# Side-chain replacements in a nanobody against bacteriohemerythrin

The starting design was a nanobody modelled against a helical face of bacteriohemerythrin from a Betaproteobacteria bacterium. All structures and effects described here came from computation, and none from experiment.

Target sequence: MDWIAWDDTLDTGHAGMDADHKELAELFNLLRDAVERGAGKAACAQVLDDIIRRAQTHFELEQRLMTQHRYPKAEQHAAEHAMLIGQALDYREGFDMDSATARSALMRFPEVWLAFHILFSDKELAAFLARTRDTPGEQ

Starting nanobody: EVQLVESGGGQVETGGSLRLSCQASGSTFPFQSDAWFRQRPGKEREFVATINLGGTFITYGSSVKGRFTISRDNAKSTVYLQMNSLKPEDTAVYYCYAMDFFEPSWGQGTQVTVSS

Residues are numbered sequentially along each chain, without an antibody numbering scheme.

The nanobody lay along the target helix that runs from E75 to G94. Its framework residues F37 and F47 covered the end near target A79, while its S33, A35, T50, Y97 and M99 surrounded target M83. Farther along, CDR2 hydrogen-bonded to target D90, and F31 of CDR1 rested against target Q87, D90 and Y91. In CDR3, F101 and F102 reached a neighboring stretch of the target that includes F109, V112 and F116.

## 1. S33V, L53F and F57L

In CDR1, S33 touched target M83 and hydrogen-bonded to its backbone. In CDR2, L53 made a backbone hydrogen bond to target D90, and F57 lay over target A82, I85, G86 and L89.

Computed binding went up, and this mutant became the best design so far. V33 gave up the hydrogen bond but touched both M83 and Q87 of the target. F53 kept the backbone bond, and L57 held the same patch except for target L89. A small nonpolar valine may suit the methionine beside it better than serine did, although the replacements were not tested separately.

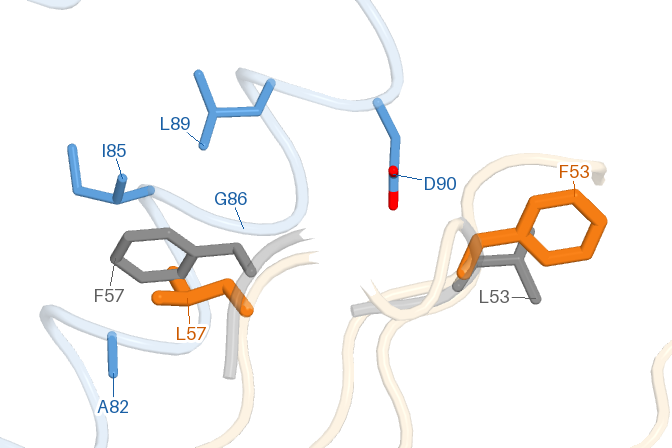
Binder replacements F57L and L53F beside target A82, I85, G86, L89 and D90, with old side chains in gray, new ones in orange and target residues in blue. In every panel, a dashed line is a polar contact in that particular model; the text goes by what most predictions agree on, which may be fewer bonds.

## 2. N52R and F101N

N52 of CDR2 sat against target G86 and D90, hydrogen-bonding to the backbone of the first and also to the second. F101 of CDR3 touched target R108, F109 and V112.

Computed binding fell steeply, and the mutant could not be placed reliably on the target. Arginine might seem a good partner for D90, but it is probably too long for a spot where asparagine fitted close against the helix. The polar N101 may have contributed as well.

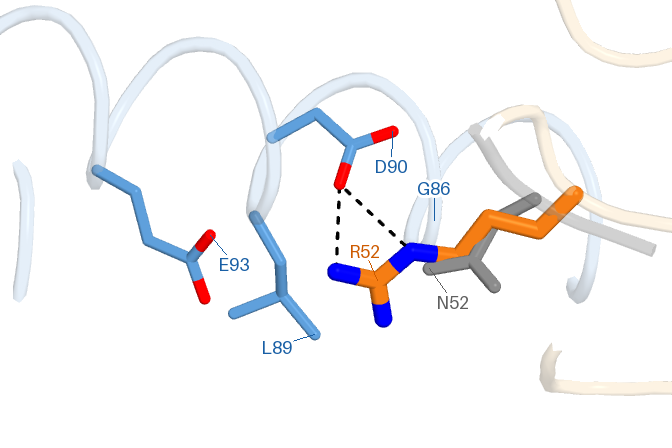
Binder replacement N52R with target G86, L89, D90 and E93.

## 3. V33F, F53G and F101V

The binder's V33 touched target M83 and Q87, its F53 bonded to target D90 through the backbone, and its F101 met target R108, F109 and V112.

The result was a large drop in computed binding, with no trustworthy model of the complex. A ring at position 33 could have crowded the helix, and glycine could have loosened CDR2, but neither effect could be separated from that of F101V.

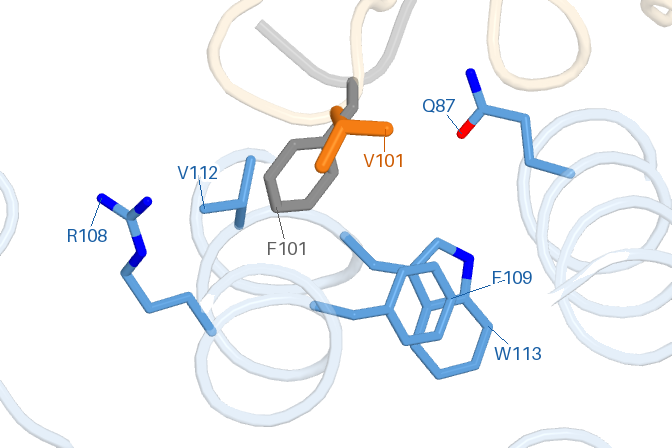
Binder replacement F101V with target Q87, R108, F109, V112 and W113.

## 4. F53N and G54R

Both F53 and G54 of CDR2 engaged target D90 through backbone hydrogen bonds.

Computed binding stayed about level, and mutant 1 remained the best design so far. Both bonds survived, as might be expected of contacts made by the main chain. R54 also lay against the acidic target residues D90 and E93, while the binder's N52 lost its bond to the backbone of target G86. Gains and losses may have cancelled.

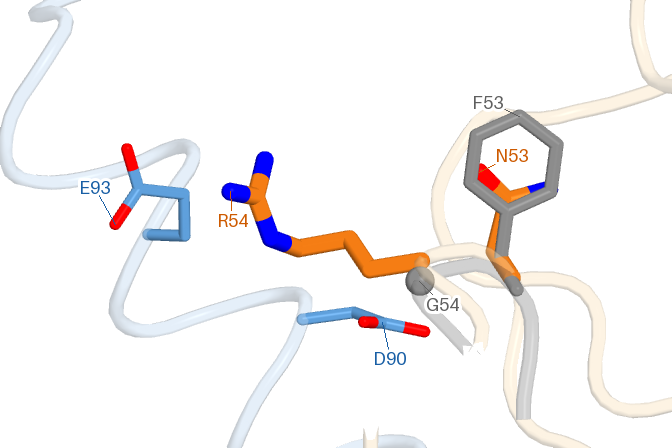
Binder replacements G54R and F53N with target D90 and E93.

## 5. N52K and M99Y

N52 linked CDR2 to target G86 and D90, and M99 of CDR3 leaned on target M83.

Computed binding went down sharply, leaving the mutant without a dependable position on the target. Like arginine, lysine probably could not reproduce the short-range hydrogen bonds of asparagine. A bulky tyrosine at position 99 may also have fitted poorly.

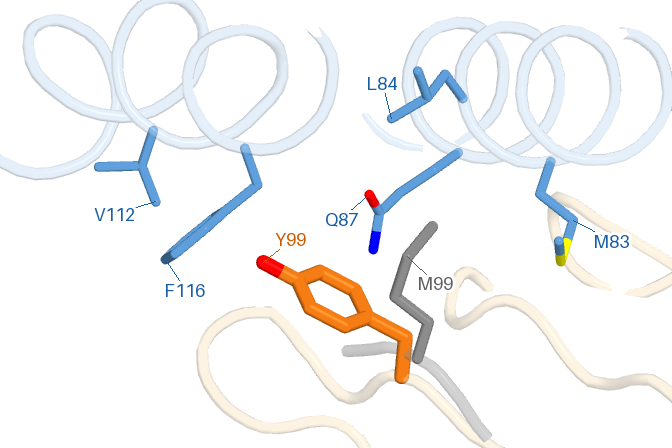
Binder replacement M99Y, with the mutant laid onto the earlier design's pose, near target M83, L84, Q87, V112 and F116.

## 6. V33L, Y97M and F101S

The binder's V33 and Y97 both touched target M83, with V33 also reaching target Q87. Its F101 covered target R108, F109 and V112.

This mutant lost a great deal of computed binding. L33 and M97 still met target M83, but L33 no longer touched Q87, and S101 only grazed target V112. The binder's F31 also lost its backbone bond to Q87, and its M99 left M83. The spread of these losses suggests that the nanobody sat differently on the helix.

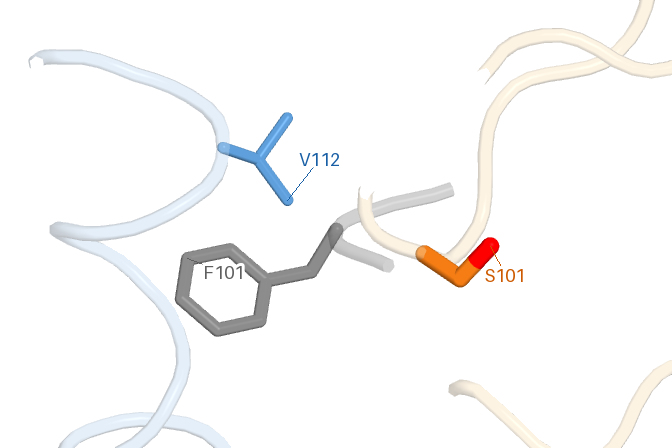
Binder replacement F101S near target V112, with the old binder laid onto the new pose.

## 7. F53N and T59F

In CDR2, F53 made its backbone bond to target D90, and T59 touched target A82.

There was no appreciable change in computed binding, so the mutant was not kept. N53 preserved the bond, and F59 spread across target A78, A79 and A82. Those added contacts brought no evident benefit. With mutant 4, this suggested that the ring at position 53 was dispensable in this design.

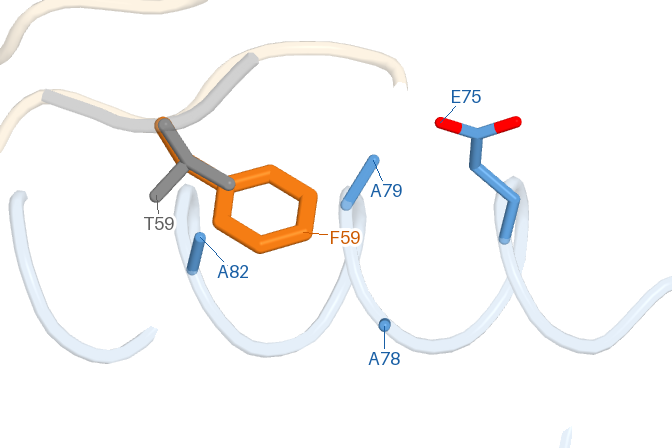
Binder replacement T59F with target E75, A78, A79 and A82.

## 8. N52S, Y97E and F101L

Beforehand, the binder's N52 bonded to target G86 and D90, its Y97 touched target M83, and its F101 touched target R108, F109 and V112.

Computed binding went far down, and no credible arrangement of the complex emerged. Serine may be too short to supply the bonds of N52, and glutamate would put a charge beside a nonpolar methionine. The share due to F101L was unknown.

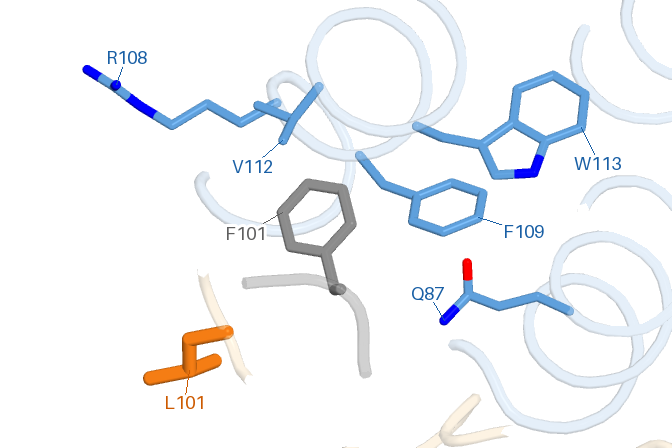
Binder replacement F101L, with the mutant laid onto the earlier design's pose, near target Q87, R108, F109, V112 and W113.

## 9. F31R and V33Y

In CDR1, F31 lay against target D90, Y91 and G94 and made a backbone bond to target Q87. V33 touched target M83 and Q87.

A steep fall in computed binding followed, and the mutant's placement was too uncertain to read contacts from. Every larger residue tried at position 33 had now come with a heavy loss, which hints at limited room there. Arginine at position 31 also removed a flat ring that probably suited the surface around target Y91 and G94.

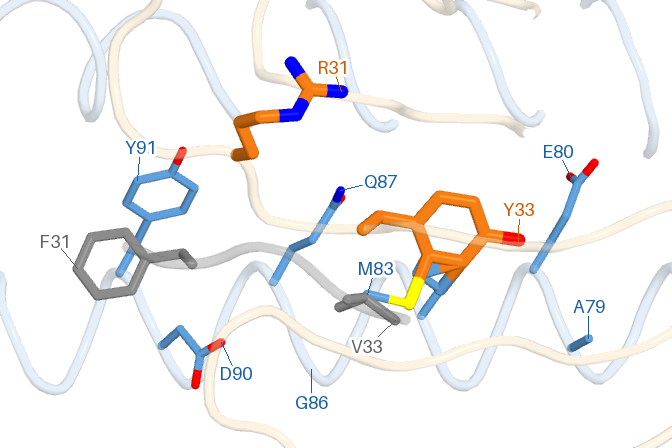
Binder replacements V33Y and F31R with target A79, E80, M83, G86, Q87, D90 and Y91.

## 10. Y97W and D100N

In CDR3, Y97 rested on target M83, while D100 only brushed target Q87.

Computed binding went down. W97 still touched M83, and the binder's F37 and F47 now did too, but its M99 lost that contact. N100 had no consistent partner on the target. The larger ring may have rearranged the packing around M83, though the contacts did not clearly explain the decline.

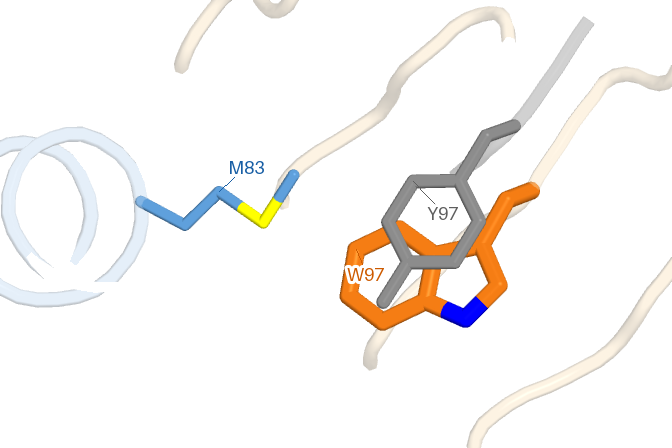
Binder replacement Y97W with target M83.

## 11. F31S and L57F

The ring of the binder's F31 covered target D90, Y91 and G94, and its backbone bonded to target Q87. L57 of CDR2 touched target A82, I85 and G86.

The pair lowered computed binding. S31 made only faint contact with target Q87 and D90. F57 regained target L89, but the binder's N52 lost its bond to the backbone of target G86. Removing the broad contact of F31 was the likelier cause, though F57 may have added to it.

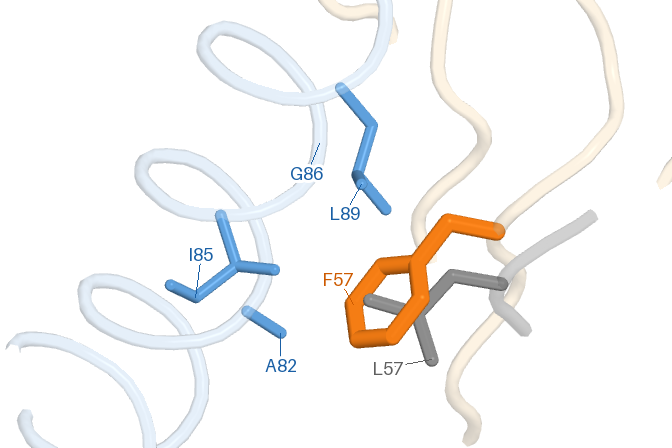
Binder replacement L57F with target A82, I85, G86 and L89.

## 12. G54F and M99L

G54 of CDR2, having no side chain, offered target D90 only a backbone hydrogen bond. M99 of CDR3 touched target M83.

Computed binding rose, and this mutant replaced mutant 1 as the best design so far. F54 kept the bond and lay across target D90, E93 and G94, and the neighboring F53 now pressed against D90 too. L99 just reached target Q87, whose backbone bond partner on the binder switched from F31 to F101. The binder's N52 lost its bond to target G86 but kept the one to D90. A ring covering the flat spot at target G94 is a plausible source of the gain, although M99L came with it.

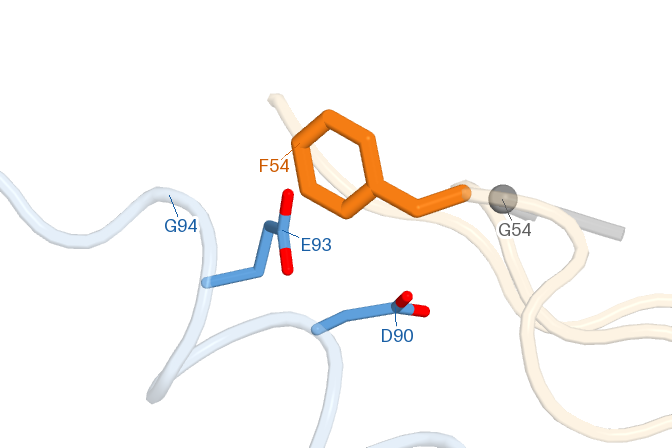
Binder replacement G54F with target D90, E93 and G94.

## 13. F31Y, N52Q and F54W

All three binder residues met target D90. F31 also touched target Y91 and G94, N52 touched target G86, and F54 touched target E93 and G94.

Computed binding dropped heavily, and the model no longer settled on a convincing complex. Each replacement was chemically conservative, but each added bulk around the same part of the helix, so crowding is a reasonable guess. Glutamine's extra length could also have spoiled the hydrogen bond from position 52 to D90.

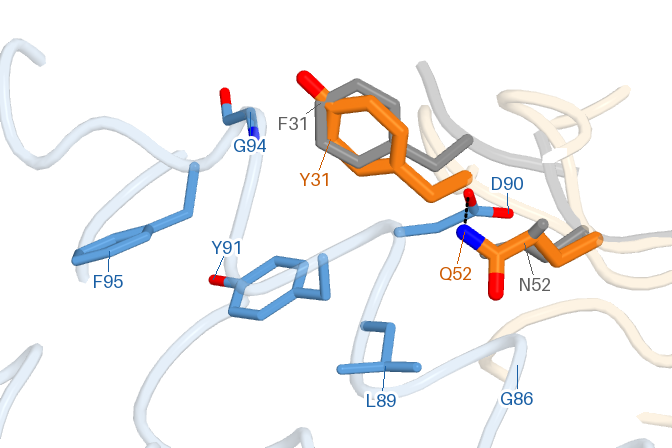
Binder replacements F31Y and N52Q with target G86, L89, D90, Y91, G94 and F95.

## 14. F29V and F101A

F29 of CDR1 made only glancing contact with target Y91, T101 and A105. F101 of CDR3 touched target Y91, A105, R108 and F109 and made a backbone bond to target Q87.

Computed binding went up, making this the best design so far. V29 and A101 both settled against target A105, and A101 still touched target F109. New backbone hydrogen bonds joined the binder's P30 to target Y91 and its D100 to target Q87. Trimming both rings may have let the loops approach more closely. The ring at position 101 was evidently not essential here, so the earlier losses in mutants that replaced it may have owed much to their other replacements.

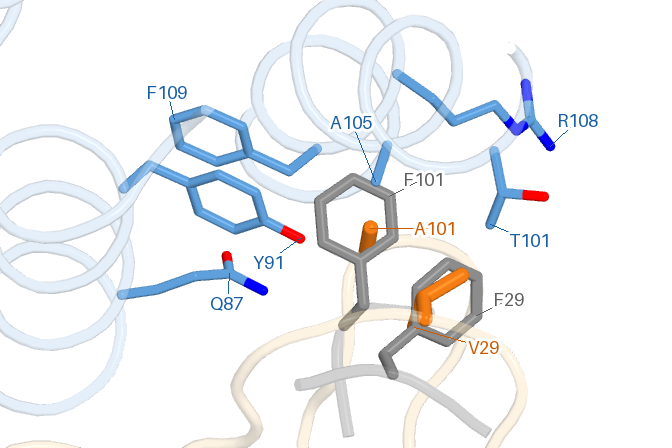
Binder replacements F101A and F29V with target Q87, Y91, T101, A105, R108 and F109.

## 15. L57Y and A101F

The binder's L57 touched target A82, I85 and L89, and its A101 touched target A105 and F109.

Computed binding declined, and mutant 14 stayed ahead. Y57 added contact with target G86, and F101 reached target R108 and F109 and bonded to Q87 through its backbone. However, the binder's V29 left target A105, its P30 lost the bond to target Y91, and its S62 lost a bond to target E75. The restored ring may have pushed CDR1 away, though Y57 could also have shifted the fit.

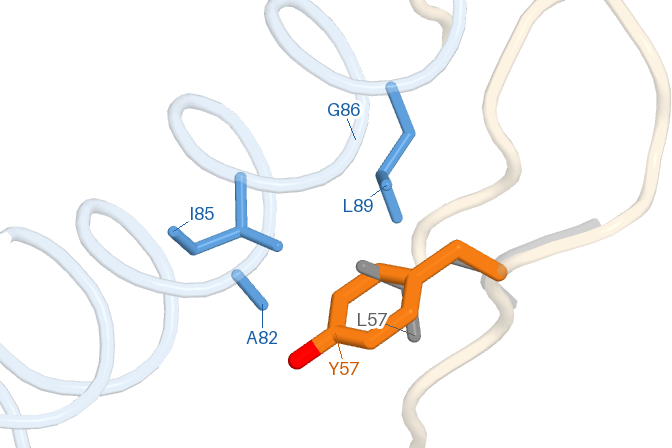
Binder replacement L57Y with target A82, I85, G86 and L89.

## The final design

Mutant 14 was the best overall, with a confidently modelled interface and computed binding far above that of the start. It carried S33V, L53F and F57L from mutant 1, G54F and M99L from mutant 12, and its own F29V and F101A.

Final nanobody: EVQLVESGGGQVETGGSLRLSCQASGSTVPFQVDAWFRQRPGKEREFVATINFFGTLITYGSSVKGRFTISRDNAKSTVYLQMNSLKPEDTAVYYCYALDAFEPSWGQGTQVTVSS

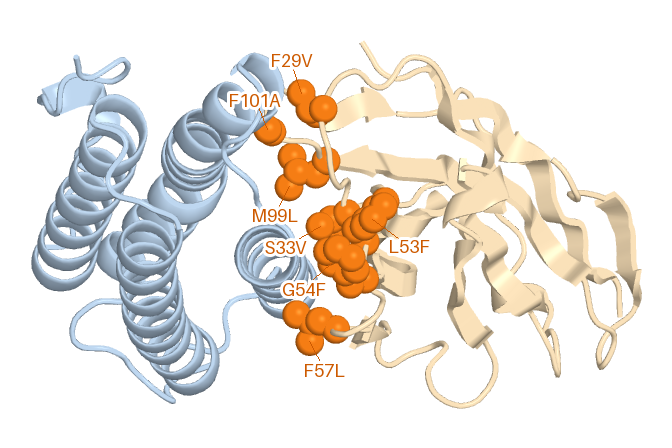
The whole final complex, with the target in pale blue, the binder in pale orange and the side chains that differ from the start as orange spheres.

## What this target wants from a binder

The predictions favored a close fit along the target helix, anchored at M83, Q87 and D90. Every mutant carried several replacements, so the preferences at single positions are inferences.

At target D90, they favored asparagine at binder position 52, backbone hydrogen bonds from positions 53 and 54, and phenylalanines at 31 and 54 covering the surface toward target G94. The side chain at 53 seemed to matter less. Around target M83, they favored a compact valine at binder position 33 and tyrosine at 97, with leucine at 99 beside target Q87. Leucine at binder position 57 sufficed for the nonpolar patch of target A82, I85 and L89. Near target A105, the small pair V29 and A101 was preferred, and it came with backbone bonds to target Y91 and Q87.

The replacements to avoid, as far as the predictions went, were any of those tried at binder N52, F31 or Y97, anything larger than valine at 33, and aromatic rings at 57. Adding a positive charge near the target's acidic residues brought no predicted gain, and a larger side chain with more contacts did not reliably raise computed binding.